Scientist: The target is a bacterial polyketide cyclase, with the sequence MHFNLTIPIRRTPEEVFAFLRDKHAFPRQRGSPVLELEKITPGAVGIGTRFREVVRMLPLVRGEIFSRVTRFEPYRCLQEEFWGAGMSGWLTYTFNPHEGGTLLVQDQIIEVDGLLKLLMPLMRAVLVRRLRGRLIEIHNLLEDGWPVTV
The starting design is a 91-residue minibinder: MEEEEEFEEEEAEFKEALKGASEEEIVILFLSLAFEALENDDEPLTERMINYLQIIIEVLGGKNPKLAGIFERIYRKLIRRLEEQEEEEEQ

Predicted structure:
């Protein structure tokens, strides 16, 4: 499944990039499906940096997902490969200057297996809603002034 | 949103895939989807979820009629709860 989602954010590409680069510091909001998020690799985020998260996939289904940074182009592109819990794929963020702020573009490829595969015809619609919700959360945190280290 | 013909194909594919699932997988899918429908605020997506719940009950009826009867009762309570939510939102 392939998703392409966009959201304008009234923060600079440098600030939006710094926020997403440091996703392990991203606050988990009430009701968030992400239960745990940890940077496994010590040191600065860059190509090869790995993360571990525990996600509530469905109300009764939890999964452990791993990711690894595969492209790291400061203020322009951040790409991760992910796998685990019957899911795999790629997540690419692109940071385009837009009217004094940023047009954040999320390209995501998700392949599902196991239990989630039985919901394949429905999964696209469910995932689109969840991915849009996450983008709106990112937008709100950044526009509310979440501090970043550029 | 979605076209009616696409939904019918998707539902038929889901029904076929579900025939190969274990009863435990069917229970998890049913309950997870029922909870998602209650938490979801997109009515067209909720209606799709309701259709999938009916398919699960139908397939389960061929595998375990007693459990399908239990799920039918849960389904009726879910529908009643969703109708109450719509009435509250219209006010």
């Amino acid at each position: 499944m392939h998703f392409n989602l966009t959201i304008p954010i009234r923060r600079t590409p440098e600030e939006v990039f710094a926020f997403l680069r440091d996703k392990h510091a991203f606050p988990r909001q009430r009701g968030s499906p992400v239960l745990e998020l940890e940077k496994i690799t010590p040191g600065a985020v860059g190509i090869g940096t790995r993360f571990r998260e525990v996600v509530r996939m469905l109300p009764l289904v939890r999964g452990e997902i791993f990711s690894r940074v595969t492209r790291f182009e400061p203020y322009r592109c951040l790409q991760e490969e992910f796998w685990g819990a019957g899911m795999s794929g790629w997540l690419t963020y692109t940071f385009n200057p837009h009217e004094g702020g940023t047009l954040l573009v999320q390209d995501q490829i998700i392949e599902v297996d196991g239990l989630l595969k039985l919901l394949m015809p429905l999964m696209r619609a469910v995932l689109v809603r969840r991915l849009r919700g996450r983008l709106i959360e990112i937008h709100n945190l950044l526009e509310d002034g979440w501090p970043v280290t550029v | 949103m979605e076209e009616e013909e696409e939904f019918e194909e998707e539902e038929a594919e889901f029904k076929e895939a579900l025939k190969g699932a274990s009863e435990e997988e069917i229970v998890i899918l049913f309950l997870s989807l029922a909870f998602e429908a209650l938490e979801n605020d997109d009515e067209p997506l909720t209606e799709r979820m309701i259709n999938y719940l009916q398919i699960i009950i139908e397939v389960l009826g061929g595998k375990n009629p007693k459990l399908a009867g239990i799920f039918e009762r849960i389904y009726r309570k879910l529908i009643r709860r969703l109708e109450e939510q719509e009435e509250e939102e219209e006010q």
How does it sit?

Colleague: Its helices lie against a largely hydrophobic helical stretch of the target, Leu115 to Arg130, and a patch around Leu58. Binder Glu36 and Asp41 form salt bridges with target Arg130 and Arg129, respectively. All structures and binding changes here are computed, not measured, and reflect how a prediction rates each variant's interface.

Scientist: Take I28F, S32N, L45F and M49L. On the target, the old residue 28 grazes Val61 and Leu115, 32 touches Leu58, 45 touches Ala125, and 49 grazes Leu122 and Val126.

Colleague: This variant scores above the start and becomes the current lead. Phe28 packs against target Leu60, Val61 and Leu115, while Asn32 lies along Leu58 to Leu60 and hydrogen-bonds to the Leu60 backbone. Phe45 covers target Ala125, Val126 and Arg129, and Leu49 meets Leu122. The rings probably fill space better, but no substitution is isolated.

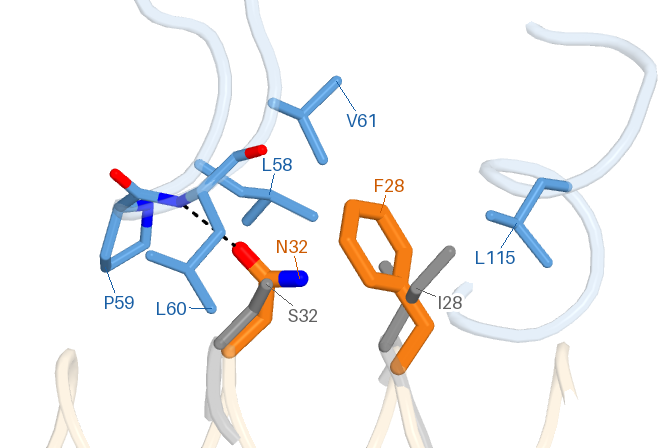
S32N and I28F near target Leu58 to Val61 and Leu115, with old side chains gray, new ones orange and target residues blue. Throughout, dashed lines are the polar contacts of just the one model drawn; the description keeps to bonds found in a majority of the models.

Scientist: What about K15R with N32Y? Binder Lys15 has no lasting target contact, and Asn32 holds that backbone hydrogen bond.

Colleague: Predicted affinity rises, and both are kept. Arg15 also lacks a steady partner, but Tyr32 reaches target Leu116, Leu119 and Arg130, hydrogen-bonding to the arginine. Tyrosine likely drives the gain, its ring suiting the leucines and its hydroxyl their polar neighbor.

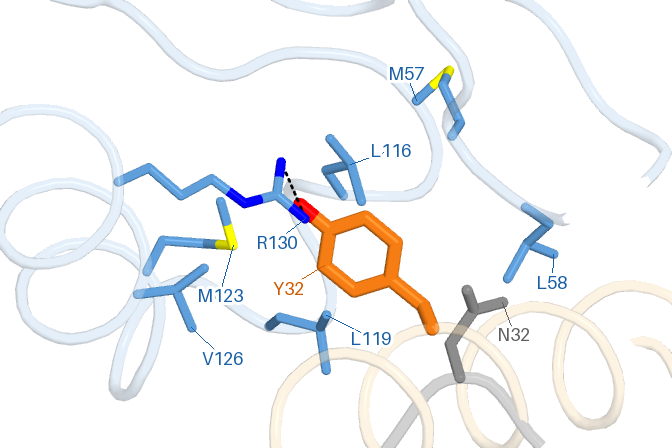
N32Y near target Leu116, Leu119 and Arg130.

Scientist: And Y32E with E36D? Besides that tyrosine, this changes the glutamate touching target Val126 and pairing with Arg130.

Colleague: It scores far below the current lead, with no reliable placement on the target. A charge among leucines and a shorter reach toward Arg130 could both contribute.

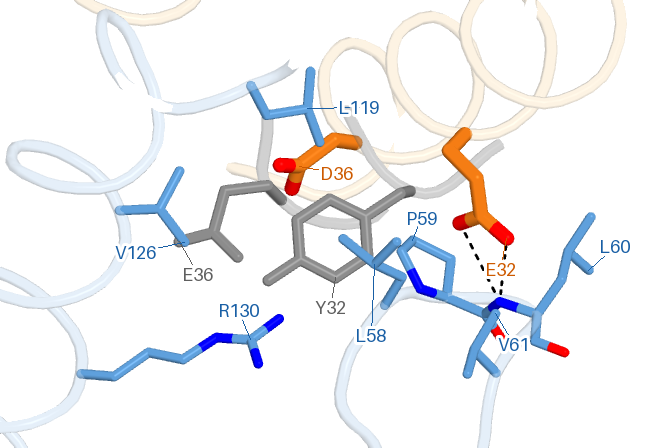
Y32E and E36D near target Leu119, Val126 and Arg130.

Scientist: Binder Leu31 rests against target Leu58. What does L31K do?

Colleague: It is predicted to bind worse. Lysine still touches Leu58, but a charged side chain is presumably a poorer partner for it.

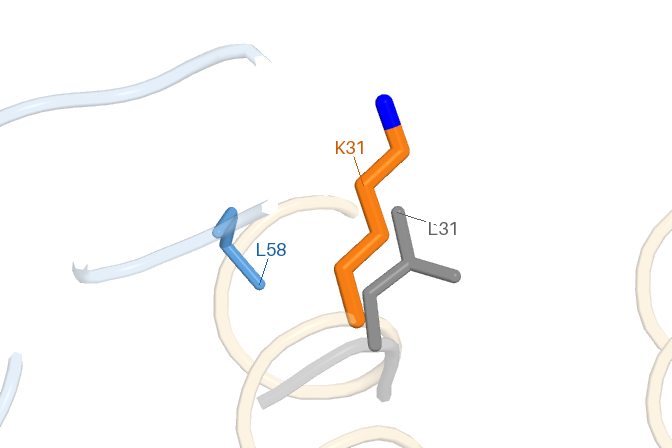
L31K beside target Leu58.

Scientist: How about Y32S with Q54E? Tyr32 spans the target's leucines and Arg130, while binder Gln54 has no steady contact.

Colleague: Predicted affinity falls sharply, and the binding position becomes uncertain. Losing the ring is the likelier cause, though the added charge may matter too.

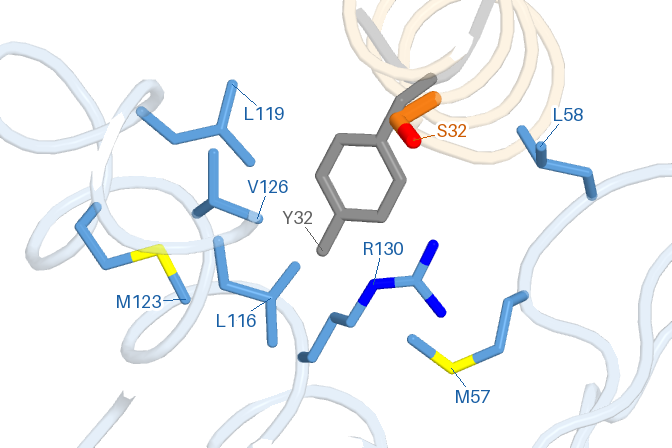
Y32S near target Leu116, Leu119 and Arg130.

Scientist: And Y32A alone, at that same contact?

Colleague: It comes out far behind in the prediction, again without a dependable placement. This isolates the tyrosine: alanine apparently cannot replace its packing and hydrogen bond.

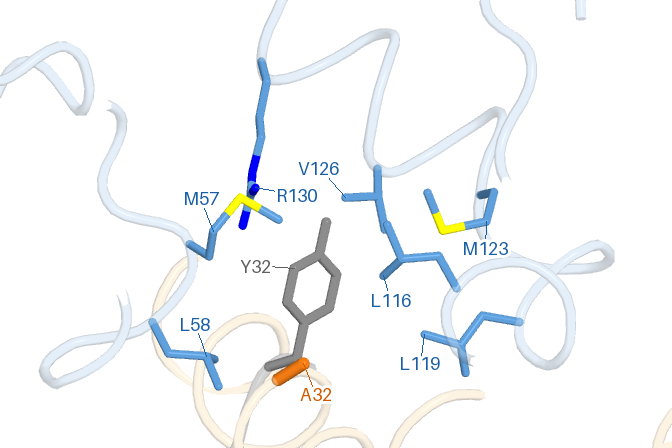
Y32A near target Leu116, Leu119 and Arg130.

Scientist: Consider E10W, F35L, F45W and L49K. On the target, position 10 touches Pro121, 35 touches Leu58 and Pro59, 45 covers Ala125, Val126 and Arg129, and 49 meets Leu122.

Colleague: The variant is predicted to bind much worse, and no convincing complex emerges. Bulky tryptophans, a lost ring or a charge beside target Leu122 could each be responsible.

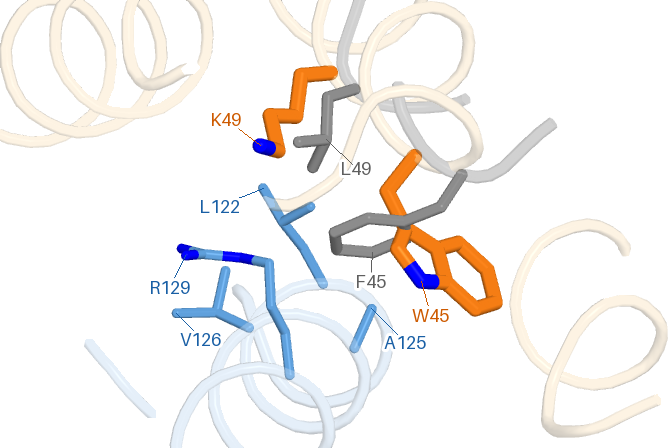
F45W and L49K near target Leu122, Ala125, Val126 and Arg129.

Scientist: What of E10N with D42N? Glu10 lies against target Pro121, and Asp42 forms a salt bridge with target Arg129.

Colleague: That scores far below the current lead, with no trustworthy contacts to inspect. Removing acids from a binder that faces arginines may hurt, but the two effects cannot be separated.

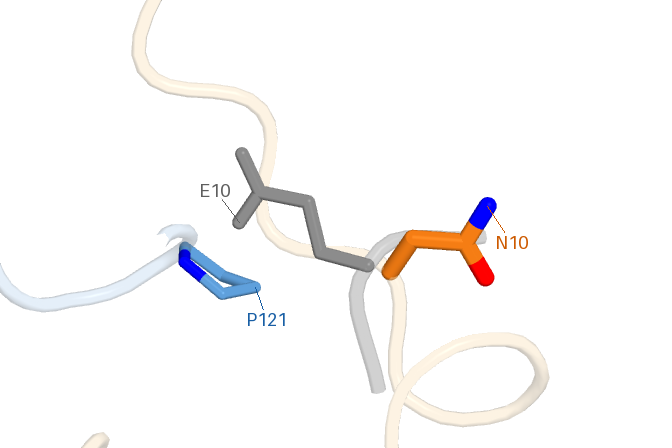
E10N beside target Pro121.

Scientist: Ala21, in a binder loop, only brushes target Leu118. What happens with A21R?

Colleague: Predicted affinity rises greatly, making this the current lead. Arg21 packs against target Leu115 and Leu118, so its long hydrocarbon stem may matter more than its charge. Nearby, binder Ala17 gains Leu118. Target Arg129 trades its salt bridge with Asp42 for one with Glu36, and binder Phe45 leaves Arg129 to replace Leu49 against target Leu122.

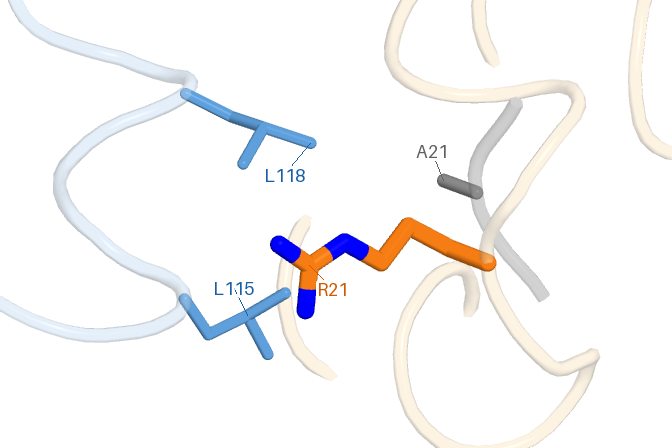
A21R beside target Leu115 and Leu118.

Scientist: And E10Y with L33F? Glu10 touches target Pro121, and Leu33 sits against target Leu119 and Leu122.

Colleague: The pair comes out far behind in the prediction, with its placement unresolved. Either ring might crowd the target's helix.

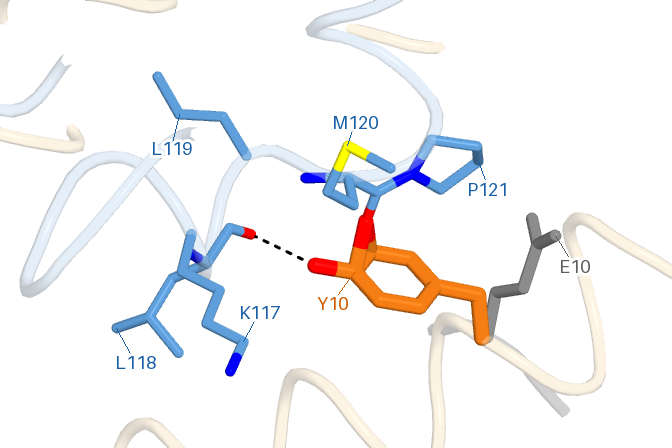
E10Y near target Lys117 to Pro121.

Scientist: What about L31V, E36S, E39R and N40D? Leu31 touches target Leu58, and Glu36 contacts Val126 and both arginines. Binder Glu39 and Asn40 just graze Arg129.

Colleague: Predicted affinity falls steeply. Val31 hardly reaches Leu58, Ser36 loses steady contact, and Arg39 puts a positive charge near target Arg130, which loses its hydrogen bond to Tyr32. Binder Asp40 and Asp42 gain salt bridges with Arg129, apparently too little to compensate.

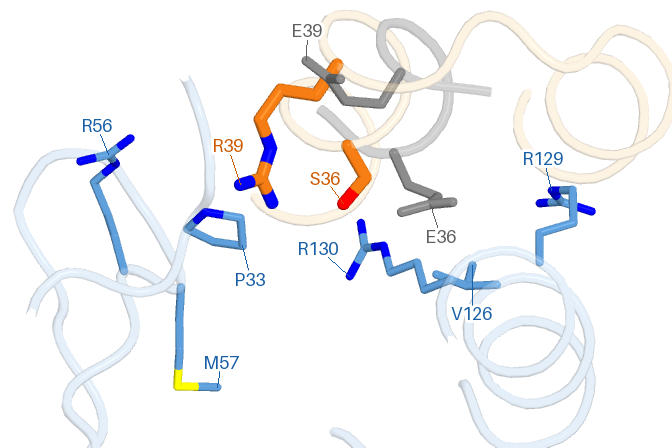
E36S and E39R near target Val126, Arg129 and Arg130.

Scientist: Binder Arg48 hydrogen-bonds to the backbone of target Pro121 and touches Leu122. How does R48N fare?

Colleague: It scores below the current lead. Asn48 keeps the Leu122 contact but loses the hydrogen bond, probably because it is too short.

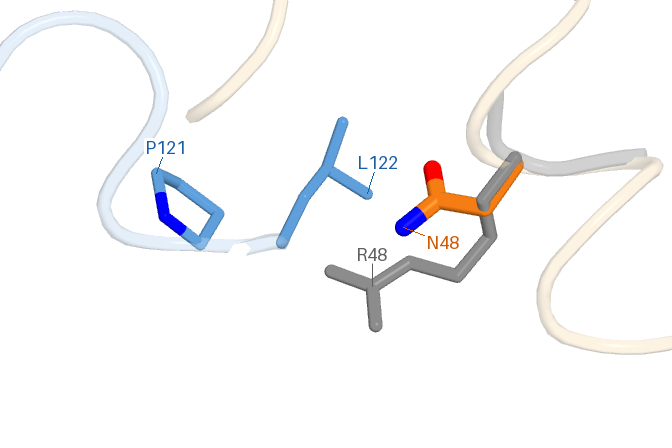
R48N beside target Pro121 and Leu122.

Scientist: What about L33F alone, where leucine meets target Leu119 and Leu122?

Colleague: It is predicted to bind far worse and finds no clear position. The ring is probably too large here, which could explain the E10Y and L33F result without implicating position 10.

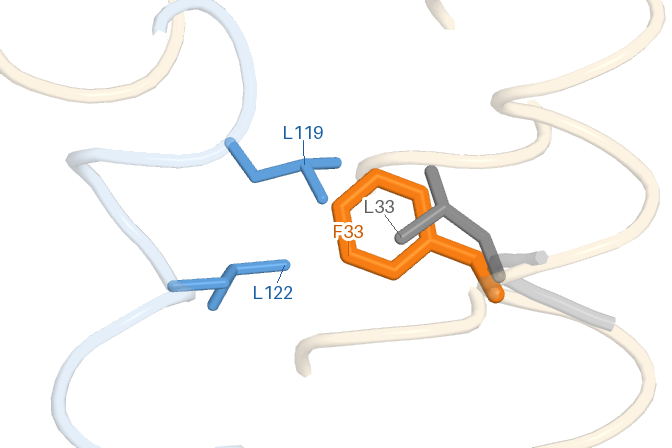
L33F beside target Leu119 and Leu122.

Scientist: And Y32N with N40V? Tyr32 contacts target Leu116, Leu119 and Arg130, while Asn40 skims Arg129.

Colleague: This comes out far behind in the prediction. Asn32 returns to the backbone of target Leu60, and binder Arg21 loses Leu115. Val40 still only skims Arg129. Asparagine belonged to an earlier improvement, but it seems to favor the Leu60 patch at the expense of the helix.

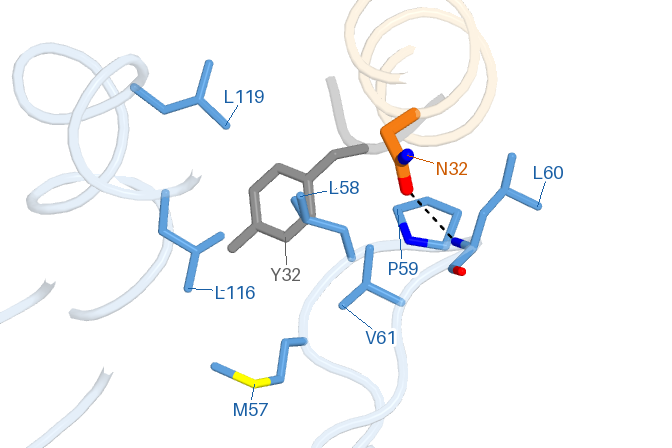
Y32N near target Leu58, Leu60, Leu116 and Leu119.

Scientist: Take A17I, F28Y, L31F and F35M. Ala17 touches target Leu118. The others all meet target Leu58, with Phe28 also on Leu115 and Phe35 on Pro59.

Colleague: It scores far below the current lead. Most contacts persist, although Met35 loses target Pro59 and Arg21 loses target Leu115. Those changes do not clearly explain so large a drop.

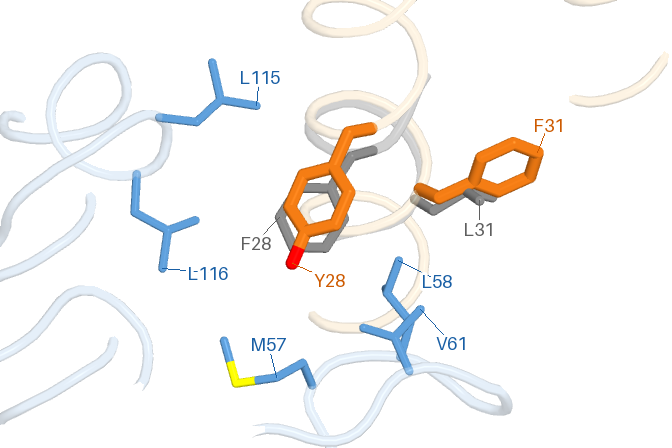
F28Y and L31F near target Leu58 and Leu115.

Scientist: And L33I, at the leucine touching target Leu119 and Leu122?

Colleague: Predicted affinity is about unchanged, so the current lead stays. Ile33 keeps Leu119, while binder Leu49 picks up Leu122. A side chain of leucine's size seems to fit where phenylalanine does not.

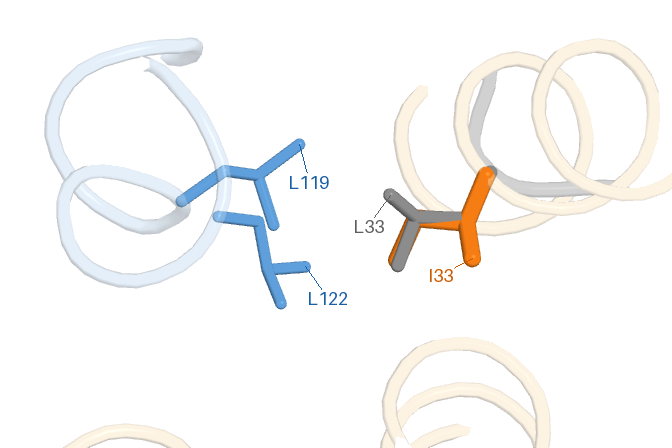
L33I beside target Leu119 and Leu122.

Scientist: Which design is best overall?

Colleague: The one carrying K15R, A21R, I28F, S32Y, L45F and M49L, which is predicted to bind far better than the start: MEEEEEFEEEEAEFREALKGRSEEEIVFLFLYLAFEALENDDEPFTERLINYLQIIIEVLGGKNPKLAGIFERIYRKLIRRLEEQEEEEEQ

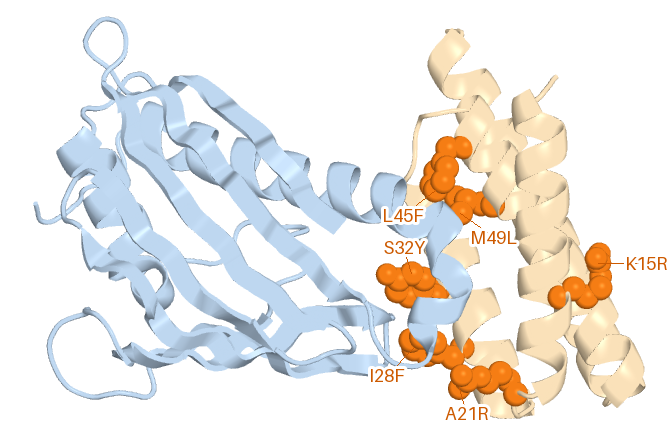
The whole final complex, with the target pale blue, the binder pale orange and side chains that differ from the start as orange spheres.

Scientist: So what does this target want from a binder?

Colleague: The predictions favor hydrophobic cover for its leucines and polar partners for its arginines. On the binder, the clearest evidence supports tyrosine at 32 for packing and a hydrogen bond, arginine at 21 along target Leu115 and Leu118, leucine or isoleucine at 33, leucine at 31, and arginine at 48 to reach the target's backbone. Phenylalanines at 28, 35 and 45 and glutamate at 36 also carry the interface, though their support comes only from combined substitutions. The predictions disfavor a small residue at 32, a bulky ring at 33, lysine at 31, a shortened side chain at 48 and, less certainly, positive charge near target Arg130.